Scientist: Our target is an HTH cro/C1-type domain-containing protein from Planctomycetota; domains of this family commonly bind DNA. The binder is a nanobody. Everything here, structures and binding effects alike, is computed, and nothing has been measured.

The target sequence: MTIERNLGEQPLARLLIQLELSPAQLVRASTEQLNHKMVSRATKGRRLTPSVQGKVLRALNAASGREFQLGQLFTYGPPPRAIGE

The starting nanobody: EVQLVESGGGLVQPGGSLRLSCAASGVDLRAGYVGWFRQAPGKGREFVATHRELNGRVRTNYADSVKGRFTISRDNAGNSVYLQMNSLRAEDTAVYYCLFEISSPYNPYDINIYWGQGTQVTVSS

Both chains are numbered sequentially from their first residue, so these aren't standard antibody numbers. How does the starting design sit?

Colleague: In the model, CDR1 and CDR2 face a target loop. The binder's Tyr33 lies on the target's Arg66 and hydrogen-bonds to Glu67, which also pairs with the binder's Arg59. CDR3 reaches further: Glu101 forms a salt bridge with Arg66, Tyr109 lies near Gln72 and Pro80, and Ile111 and Ile113 cover the helix around Leu15, Gln18 and Leu19. From the framework, Arg45 pairs with the target's Glu20, and Trp115 rests on Leu19.

Scientist: That is our first reference. The first change is E101D, in CDR3. It keeps the negative charge but shortens the side chain. What happens?

Colleague: The design is more likely to bind, by the model, and becomes the reference. Asp101 keeps the salt bridge with the target's Arg66 and lies against it, giving up Glu101's contact with Phe68. Elsewhere in CDR3, Tyr106 gains Ala82 and Pro108 gains Pro11 and Gln72, while Asp110 loses its salt bridge with Arg14. Perhaps the shorter acid keeps the charge pairing while letting the loop resettle.

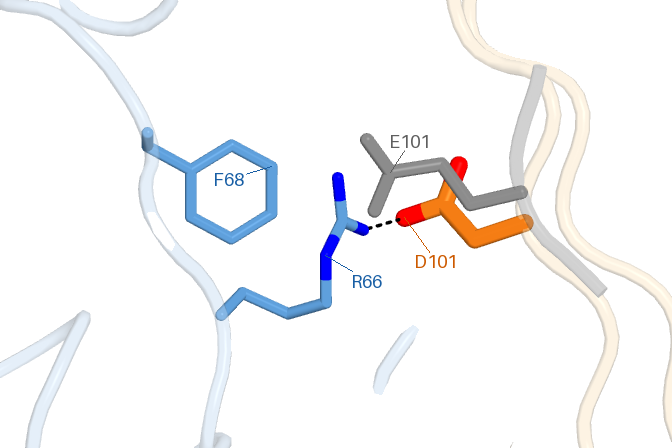
E101D with the target's Arg66 and Phe68; the old side chain is gray, the new one orange and the target's residues blue. Throughout, dashed lines are the polar contacts of just the one model drawn; a bond that most other predictions lack is treated as absent in the text.

Scientist: Next come L54K in CDR2 and I102P in CDR3, together.

Colleague: Predicted affinity is essentially unchanged, so the reference stays. Leu54 touches the target's Gly84, and Lys54 leans on neighboring Ile83 instead. Position 102 has no steady target contact before or after. Ile111 and Ile113 gain backbone hydrogen bonds to Gln18, but Pro108 loses Pro11. Gains and losses may offset each other, and the pair doesn't show what either change does alone.

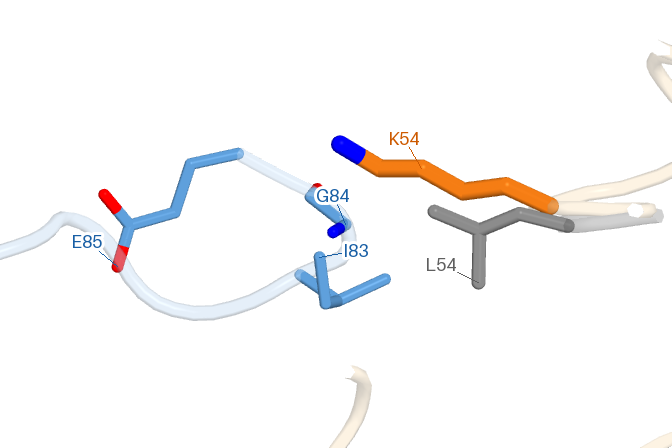
L54K, with the target's Ile83, Gly84 and Glu85.

Scientist: Now Y33K, in CDR1. Tyrosine sits between the target's Arg66 and Glu67. Could lysine reach the glutamate?

Colleague: The change is predicted to be very harmful, and the reference stays. The tyrosine's contact with Arg66 and hydrogen bond to Glu67 have no reliable replacement, because the model can't place this variant with confidence. A likely reason is that lysine gives up the aromatic ring and brings a positive charge close to Arg66, which is also positive.

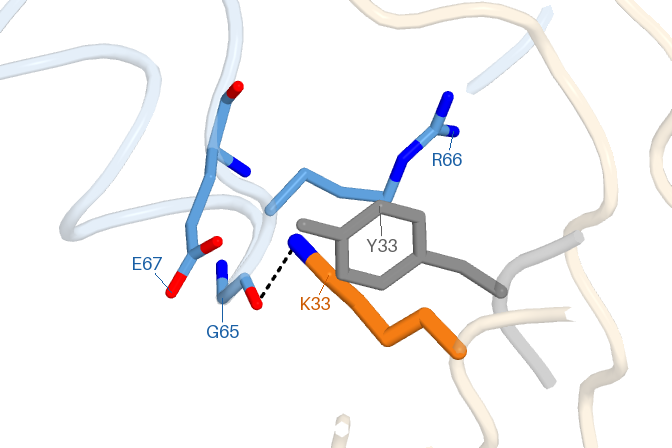
Y33K, with the target's Gly65, Arg66 and Glu67.

Scientist: Then two CDR3 changes at once, Y106W and I113Y. Both put in large aromatic side chains.

Colleague: This design is strongly disfavored by the calculation, so the reference stands. Before the changes, Tyr106 rests on the target's Ala82 and Ile113 covers Gln18 and Leu19. Afterwards neither residue has a dependable position. The added bulk may be hard to fit, but the result can't be pinned on one change.

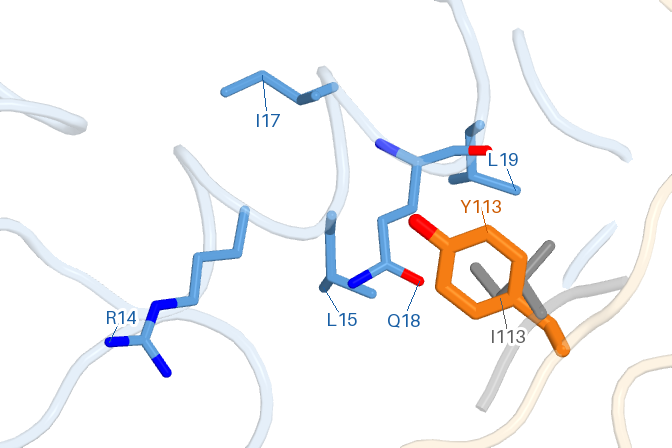
I113Y, laid onto the earlier design's pose, with the target's Arg14, Leu15, Ile17, Gln18 and Leu19.

Scientist: Back to position 33, with Y33L. This one is uncharged.

Colleague: The modelled interaction gets weaker, though not as drastically as with lysine, and the reference is kept. Leu33 still covers the target's Arg66 but loses the hydrogen bond to Glu67, as expected of a nonpolar side chain. In CDR2, Thr50 also loses its packing on Gly65 and Leu54 its contact with Gly84.

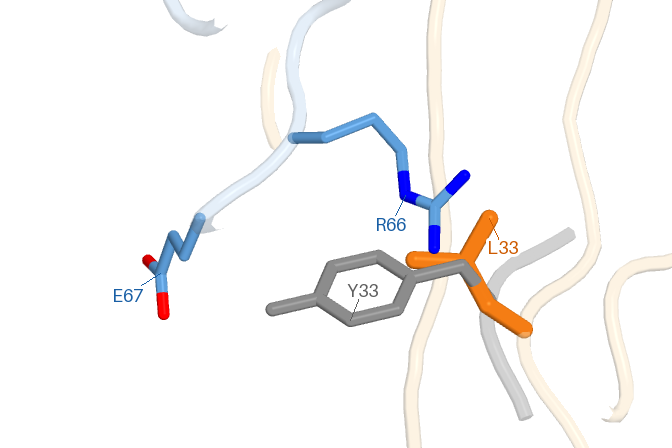
Y33L, with the target's Arg66 and Glu67.

Scientist: R59S, in CDR2, removes a positive charge that faces the target's Glu67. Does that cost anything?

Colleague: It is predicted to be harmless, with no real difference from the reference, which stays. Arg59 has a salt bridge with Glu67, while the much smaller Ser59 makes a hydrogen bond to the same residue. Keeping a polar link there may be enough in this design, even with Leu54's contact with Gly84 gone.

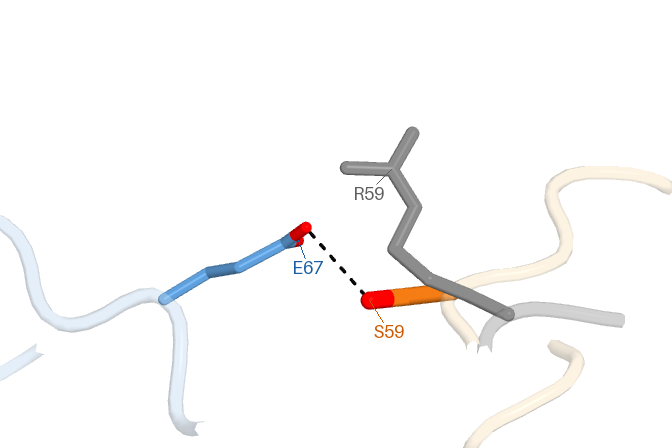
R59S, with the target's Glu67.

Scientist: P105T is next, in CDR3. What does Pro105 do at the start?

Colleague: Little, and the change makes no clear difference to predicted affinity; the reference remains. Pro105 only grazes the target's Gln69, Gln72 and Pro80. Thr105 settles on Gln72, while Arg59 loses its packing on Glu67. A small, partly polar side chain probably adds too little surface to matter.

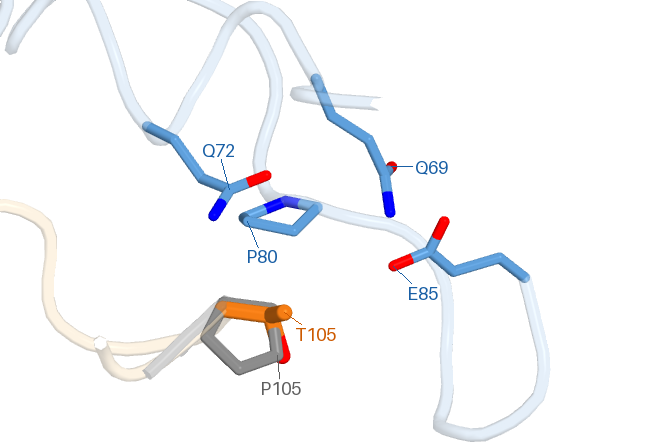
P105T, with the target's Gln69, Gln72, Pro80 and Glu85.

Scientist: Y109F, also in CDR3, takes only the hydroxyl off the ring.

Colleague: The calculation sees the design as level with the reference, which doesn't change. Tyr109 lies on the target's Pro11 and Thr75; Phe109 keeps both and adds Gln10. Against that, Arg59 loses packing on Glu67 and Tyr106 loses Ala82. The ring seems to do most of the work here, since the hydroxyl has no listed target bond in this reference.

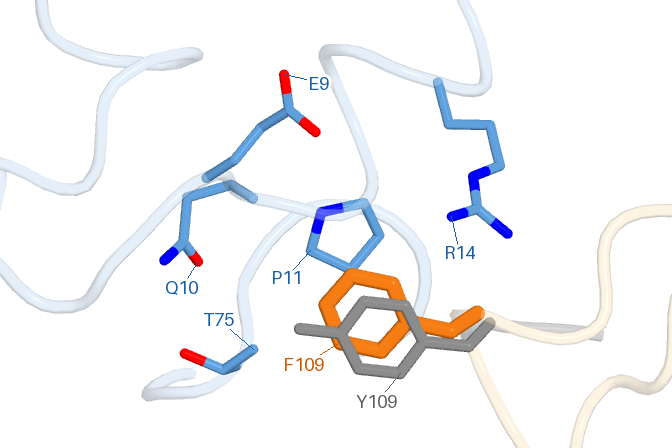
Y109F, with the target's Glu9, Gln10, Pro11, Arg14 and Thr75.

Scientist: Position 105 again, with P105L this time.

Colleague: Here the modelled interaction gets stronger, and this design is the new reference. Where Pro105 only skims the surface, Leu105 lies firmly on the target's Gln72, Pro80 and Ala82, and Tyr109 picks up Gln10. Leu54 and Arg59 lose packing on Gly84 and Glu67. A larger nonpolar side chain plausibly suits the patch formed by Pro80 and Ala82.

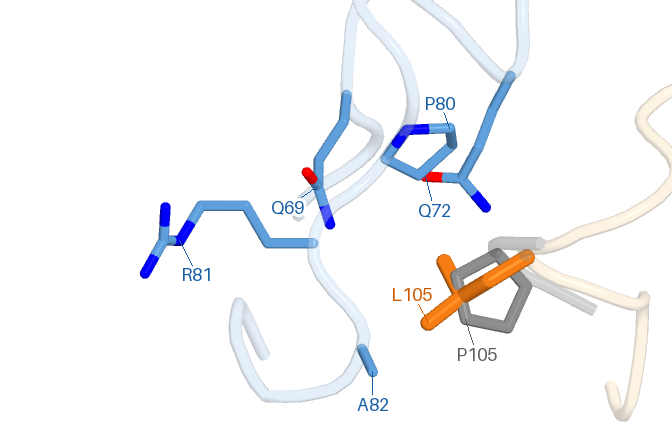
P105L, with the target's Gln69, Gln72, Pro80, Arg81 and Ala82.

Scientist: On that reference, L54M and L105I are made together.

Colleague: Predicted affinity holds steady, and the reference is retained. Leu54 has no steady contact in this reference, and Met54 finds the target's Ile83. Ile105 covers the same Gln72, Pro80 and Ala82 as leucine. Both swaps keep a nonpolar side chain, which may be why so little moves, though the pair can't separate their effects.

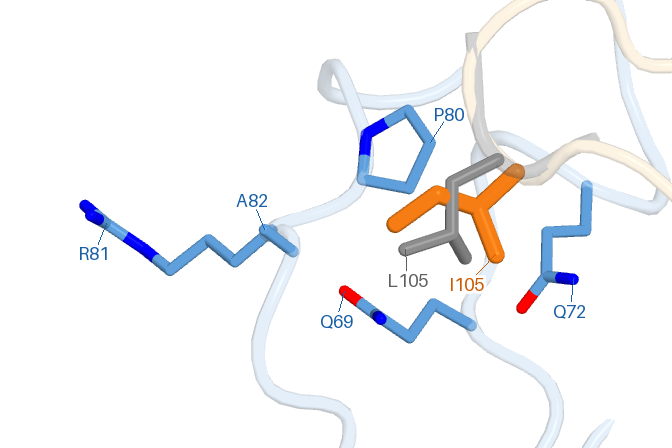
L105I, with the target's Gln69, Gln72, Pro80, Arg81 and Ala82.

Scientist: V58S, in CDR2?

Colleague: The change is predicted to be neutral, so the reference stays as it is. Neither Val58 nor Ser58 has a steady contact with the target, and no other contact is reported to change. With nothing at stake at the interface, a flat result is unsurprising.

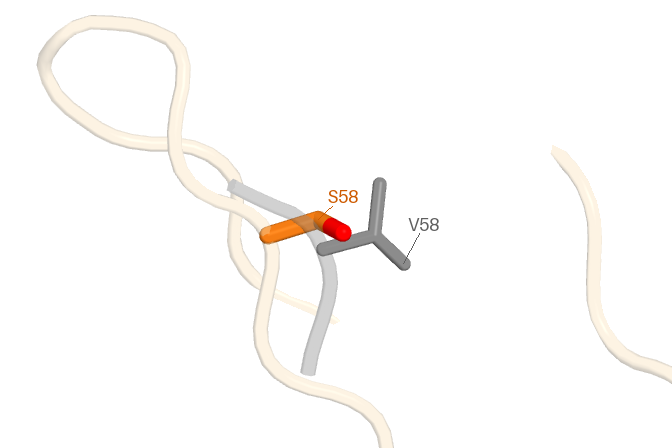
V58S; no target residue is close enough to be drawn.

Scientist: And L105I by itself?

Colleague: By the model, it is about as likely to bind as the reference, which we keep. Ile105 holds the target's Gln72, Pro80 and Ala82 and also touches Arg81. Leucine and isoleucine are similar in size and equally nonpolar, so this surface seems to accept either.

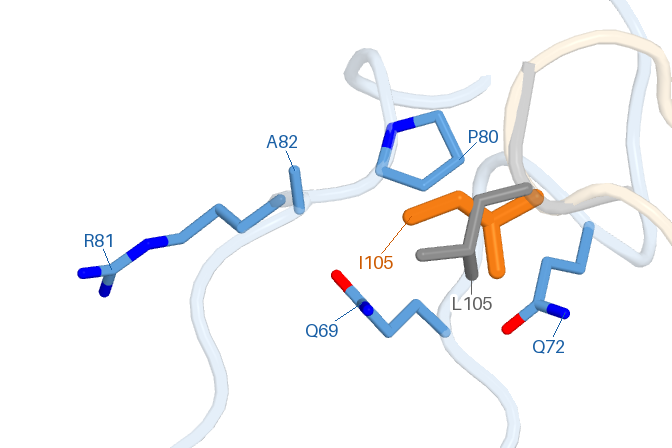
L105I on its own, with the target's Gln69, Gln72, Pro80, Arg81 and Ala82.

Scientist: L99W puts a much larger side chain at the start of CDR3. Does it find a partner?

Colleague: It does, yet predicted affinity is lower, and the reference stays. Leu99 only brushes the target's Leu19, whereas Trp99 lies on Arg66. Meanwhile Leu105 loses Gln72 and Pro80, and Asn61 loses its hydrogen bond to the backbone of Gly65. Tryptophan's bulk may push the surrounding contacts out of place, at a cost its own contact doesn't cover.

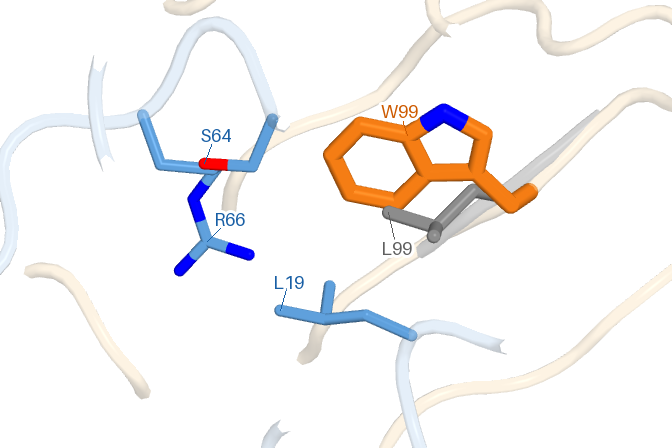
L99W, with the target's Leu19, Ser64 and Arg66.

Scientist: Now G35Q in CDR1 together with Y109F in CDR3. We have seen Y109F alone, but before leucine was at 105.

Colleague: This design is strongly favored by the calculation and becomes the reference. Gly35 has no steady target contact; Gln35 hydrogen-bonds to the backbone of the target's Ser64 and lies on Arg66. Phe109 gives up the tyrosine's hydrogen bond to the backbone of Glu9 but stays on Gln10, Pro11, Arg14 and Thr75, and its own backbone now bonds to Arg14. Tyr33 loses its hydrogen bond to Glu67. Glutamine's new polar contact is a plausible source of the gain, but G35Q is never tested alone, so the credit stays shared.

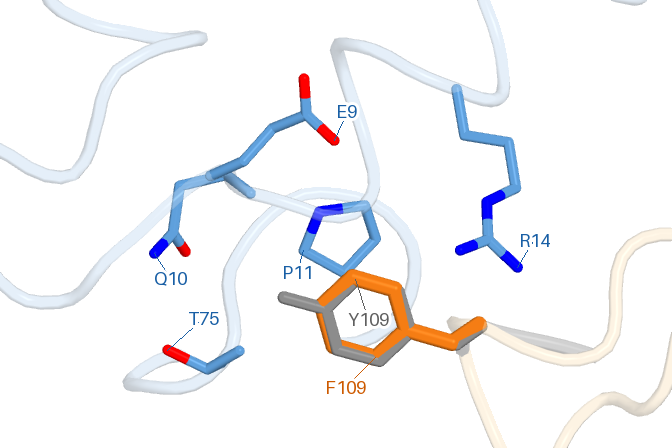
Y109F, with the target's Glu9, Gln10, Pro11, Arg14 and Thr75.

Scientist: With that as the reference, P108N swaps a CDR3 proline for a polar side chain.

Colleague: It is predicted to be very harmful, and the reference stands. Pro108 covers the target's Pro11 and Gln72. Asn108 keeps Gln72 and gains a hydrogen bond to the backbone of Gly71, but loses Pro11. Leu105 also comes away from Gln72 and Pro80. A polar side chain is probably a poor match for Pro11, and the new bond doesn't make up for it.

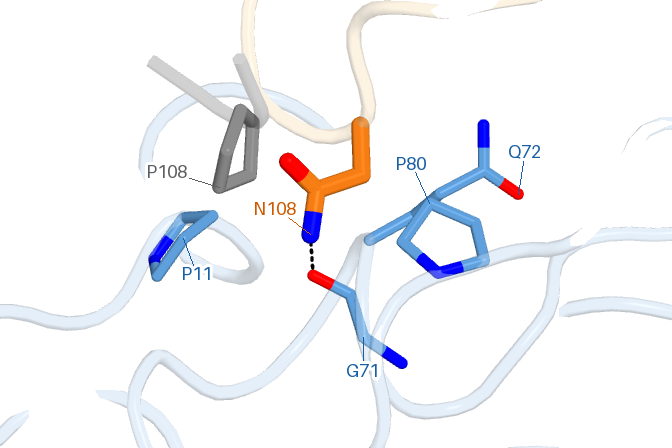
P108N, with the target's Pro11, Gly71, Gln72 and Pro80.

Scientist: Y106S and P108R come as a pair, also in CDR3. Arginine can reach much further than asparagine.

Colleague: Even so, the design is less likely to bind, by the model, and the reference is unchanged. Arg108 hydrogen-bonds to the backbone of the target's Gly71, Thr75 and Gly77, but Pro108's contacts with Pro11 and Gln72 are gone, and Phe109 loses Gln10 and Arg14. Tyr106 touches the target only lightly, and Ser106 not steadily at all. The new polar bonds may not repay the lost packing, though the two changes can't be told apart.

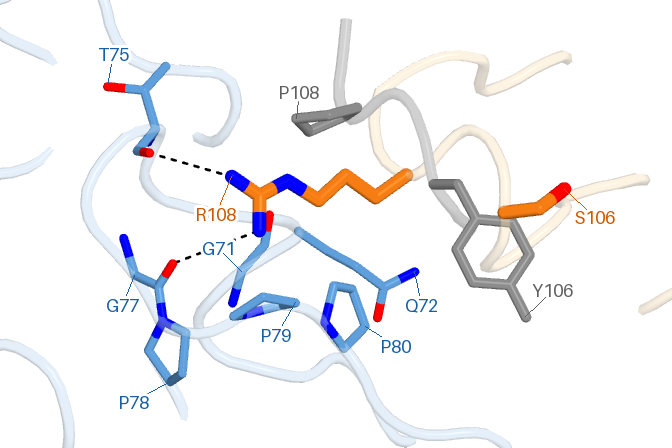
P108R and Y106S, with the target's Gly71, Gln72, Thr75, Gly77, Pro78, Pro79 and Pro80.

Scientist: R59Q returns to the CDR2 arginine. Serine is tolerated there in an earlier reference. Is glutamine?

Colleague: No, the modelled interaction gets much weaker, and the reference stays. Arg59 holds a salt bridge with the target's Glu67, while Gln59 makes no steady contact. Phe109 also loses Arg14. Serine keeps a hydrogen bond to Glu67 and glutamine doesn't, which may explain the difference, though the two are judged against different references.

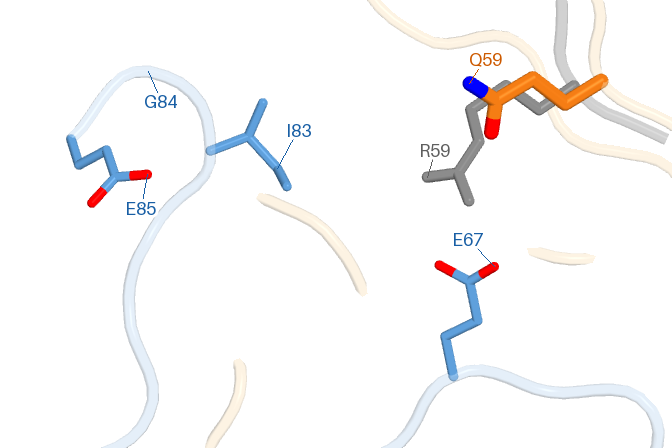
R59Q, with the target's Glu67, Ile83, Gly84 and Glu85.

Scientist: L105Y puts an aromatic ring where leucine and isoleucine both fit.

Colleague: The calculation disfavors it heavily, and the reference holds. Leu105 covers the target's Gln72, Pro80 and Ala82. Tyr105 loses them all and merely grazes Ile83. The ring is probably too large, or too polar, for the place leucine occupies.

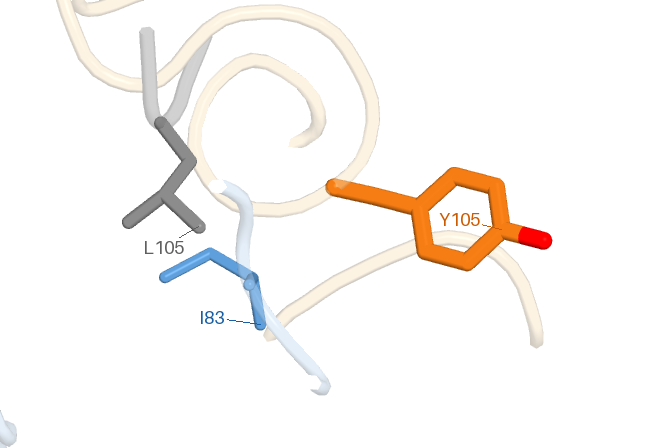
L105Y, with the old binder laid onto the new pose and the target's Ile83.

Scientist: Y33L and F109Q together?

Colleague: Predicted affinity is far lower, so the reference is kept. Leu33 still covers the target's Arg66, but Gln109 barely reaches Arg14, where Phe109 lies across Gln10, Pro11, Arg14 and Thr75. The whole binder shifts in the model, and Asn61 loses its bond to Gly65. Polar glutamine is a weak stand-in for an aromatic ring, though the share of each change stays open.

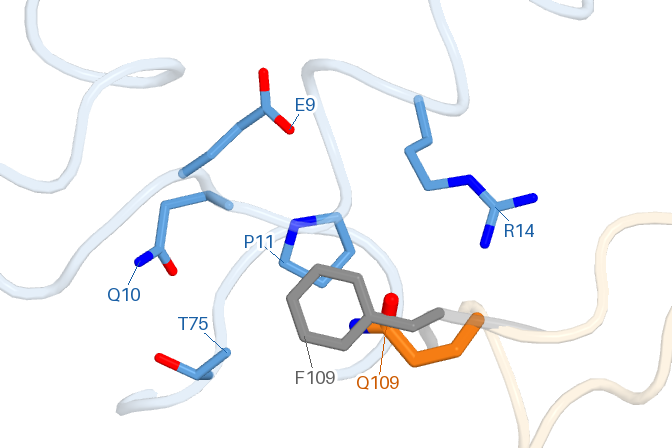
F109Q, with the target's Glu9, Gln10, Pro11, Arg14 and Thr75.

Scientist: Which design is the overall best?

Colleague: The current reference, which carries G35Q, E101D, P105L and Y109F. By the model, it is far more likely to bind than the starting design.

The final nanobody: EVQLVESGGGLVQPGGSLRLSCAASGVDLRAGYVQWFRQAPGKGREFVATHRELNGRVRTNYADSVKGRFTISRDNAGNSVYLQMNSLRAEDTAVYYCLFDISSLYNPFDINIYWGQGTQVTVSS

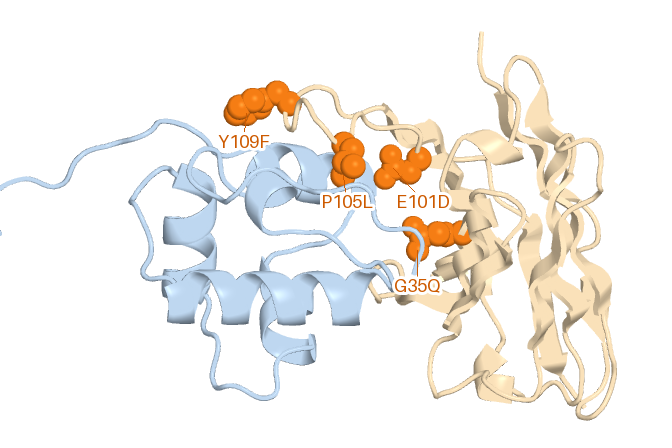
The whole final complex, with the target pale blue, the binder pale orange and the side chains that differ from the start shown as orange spheres.

Scientist: So what does this target want from a binder?

Colleague: The predictions favor matching charge around the target's Arg66 and Glu67. An acid at 101 pairs with Arg66, and aspartate does better than glutamate. Position 59 needs a side chain that keeps a polar link to Glu67: arginine does, serine can, and glutamine fails. At 33, tyrosine is the best choice tried. Leucine is worse and lysine much worse, although tyrosine's hydrogen bond to Glu67 isn't essential, since the final design lacks it. Glutamine at 35 looks promising for reaching Ser64, but it is tested only alongside Y109F.

Scientist: And the part CDR3 covers?

Colleague: That surface favors nonpolar side chains of the right size. At 105, leucine or isoleucine suits Gln72, Pro80 and Ala82, threonine adds nothing clear, and tyrosine is a poor fit. Proline at 108 is worth keeping against Pro11 and Gln72; asparagine is much worse, and arginine does no better in a paired test. At 109, an aromatic ring, with or without the hydroxyl, fits along Pro11 and Thr75, while glutamine looks poor, though only in a paired test. Ile113 is probably best left alone on Gln18 and Leu19, with the same caveat. What to avoid is a new contact bought by disturbing these, as L99W shows: a side chain can find a partner and still leave the predicted interface weaker.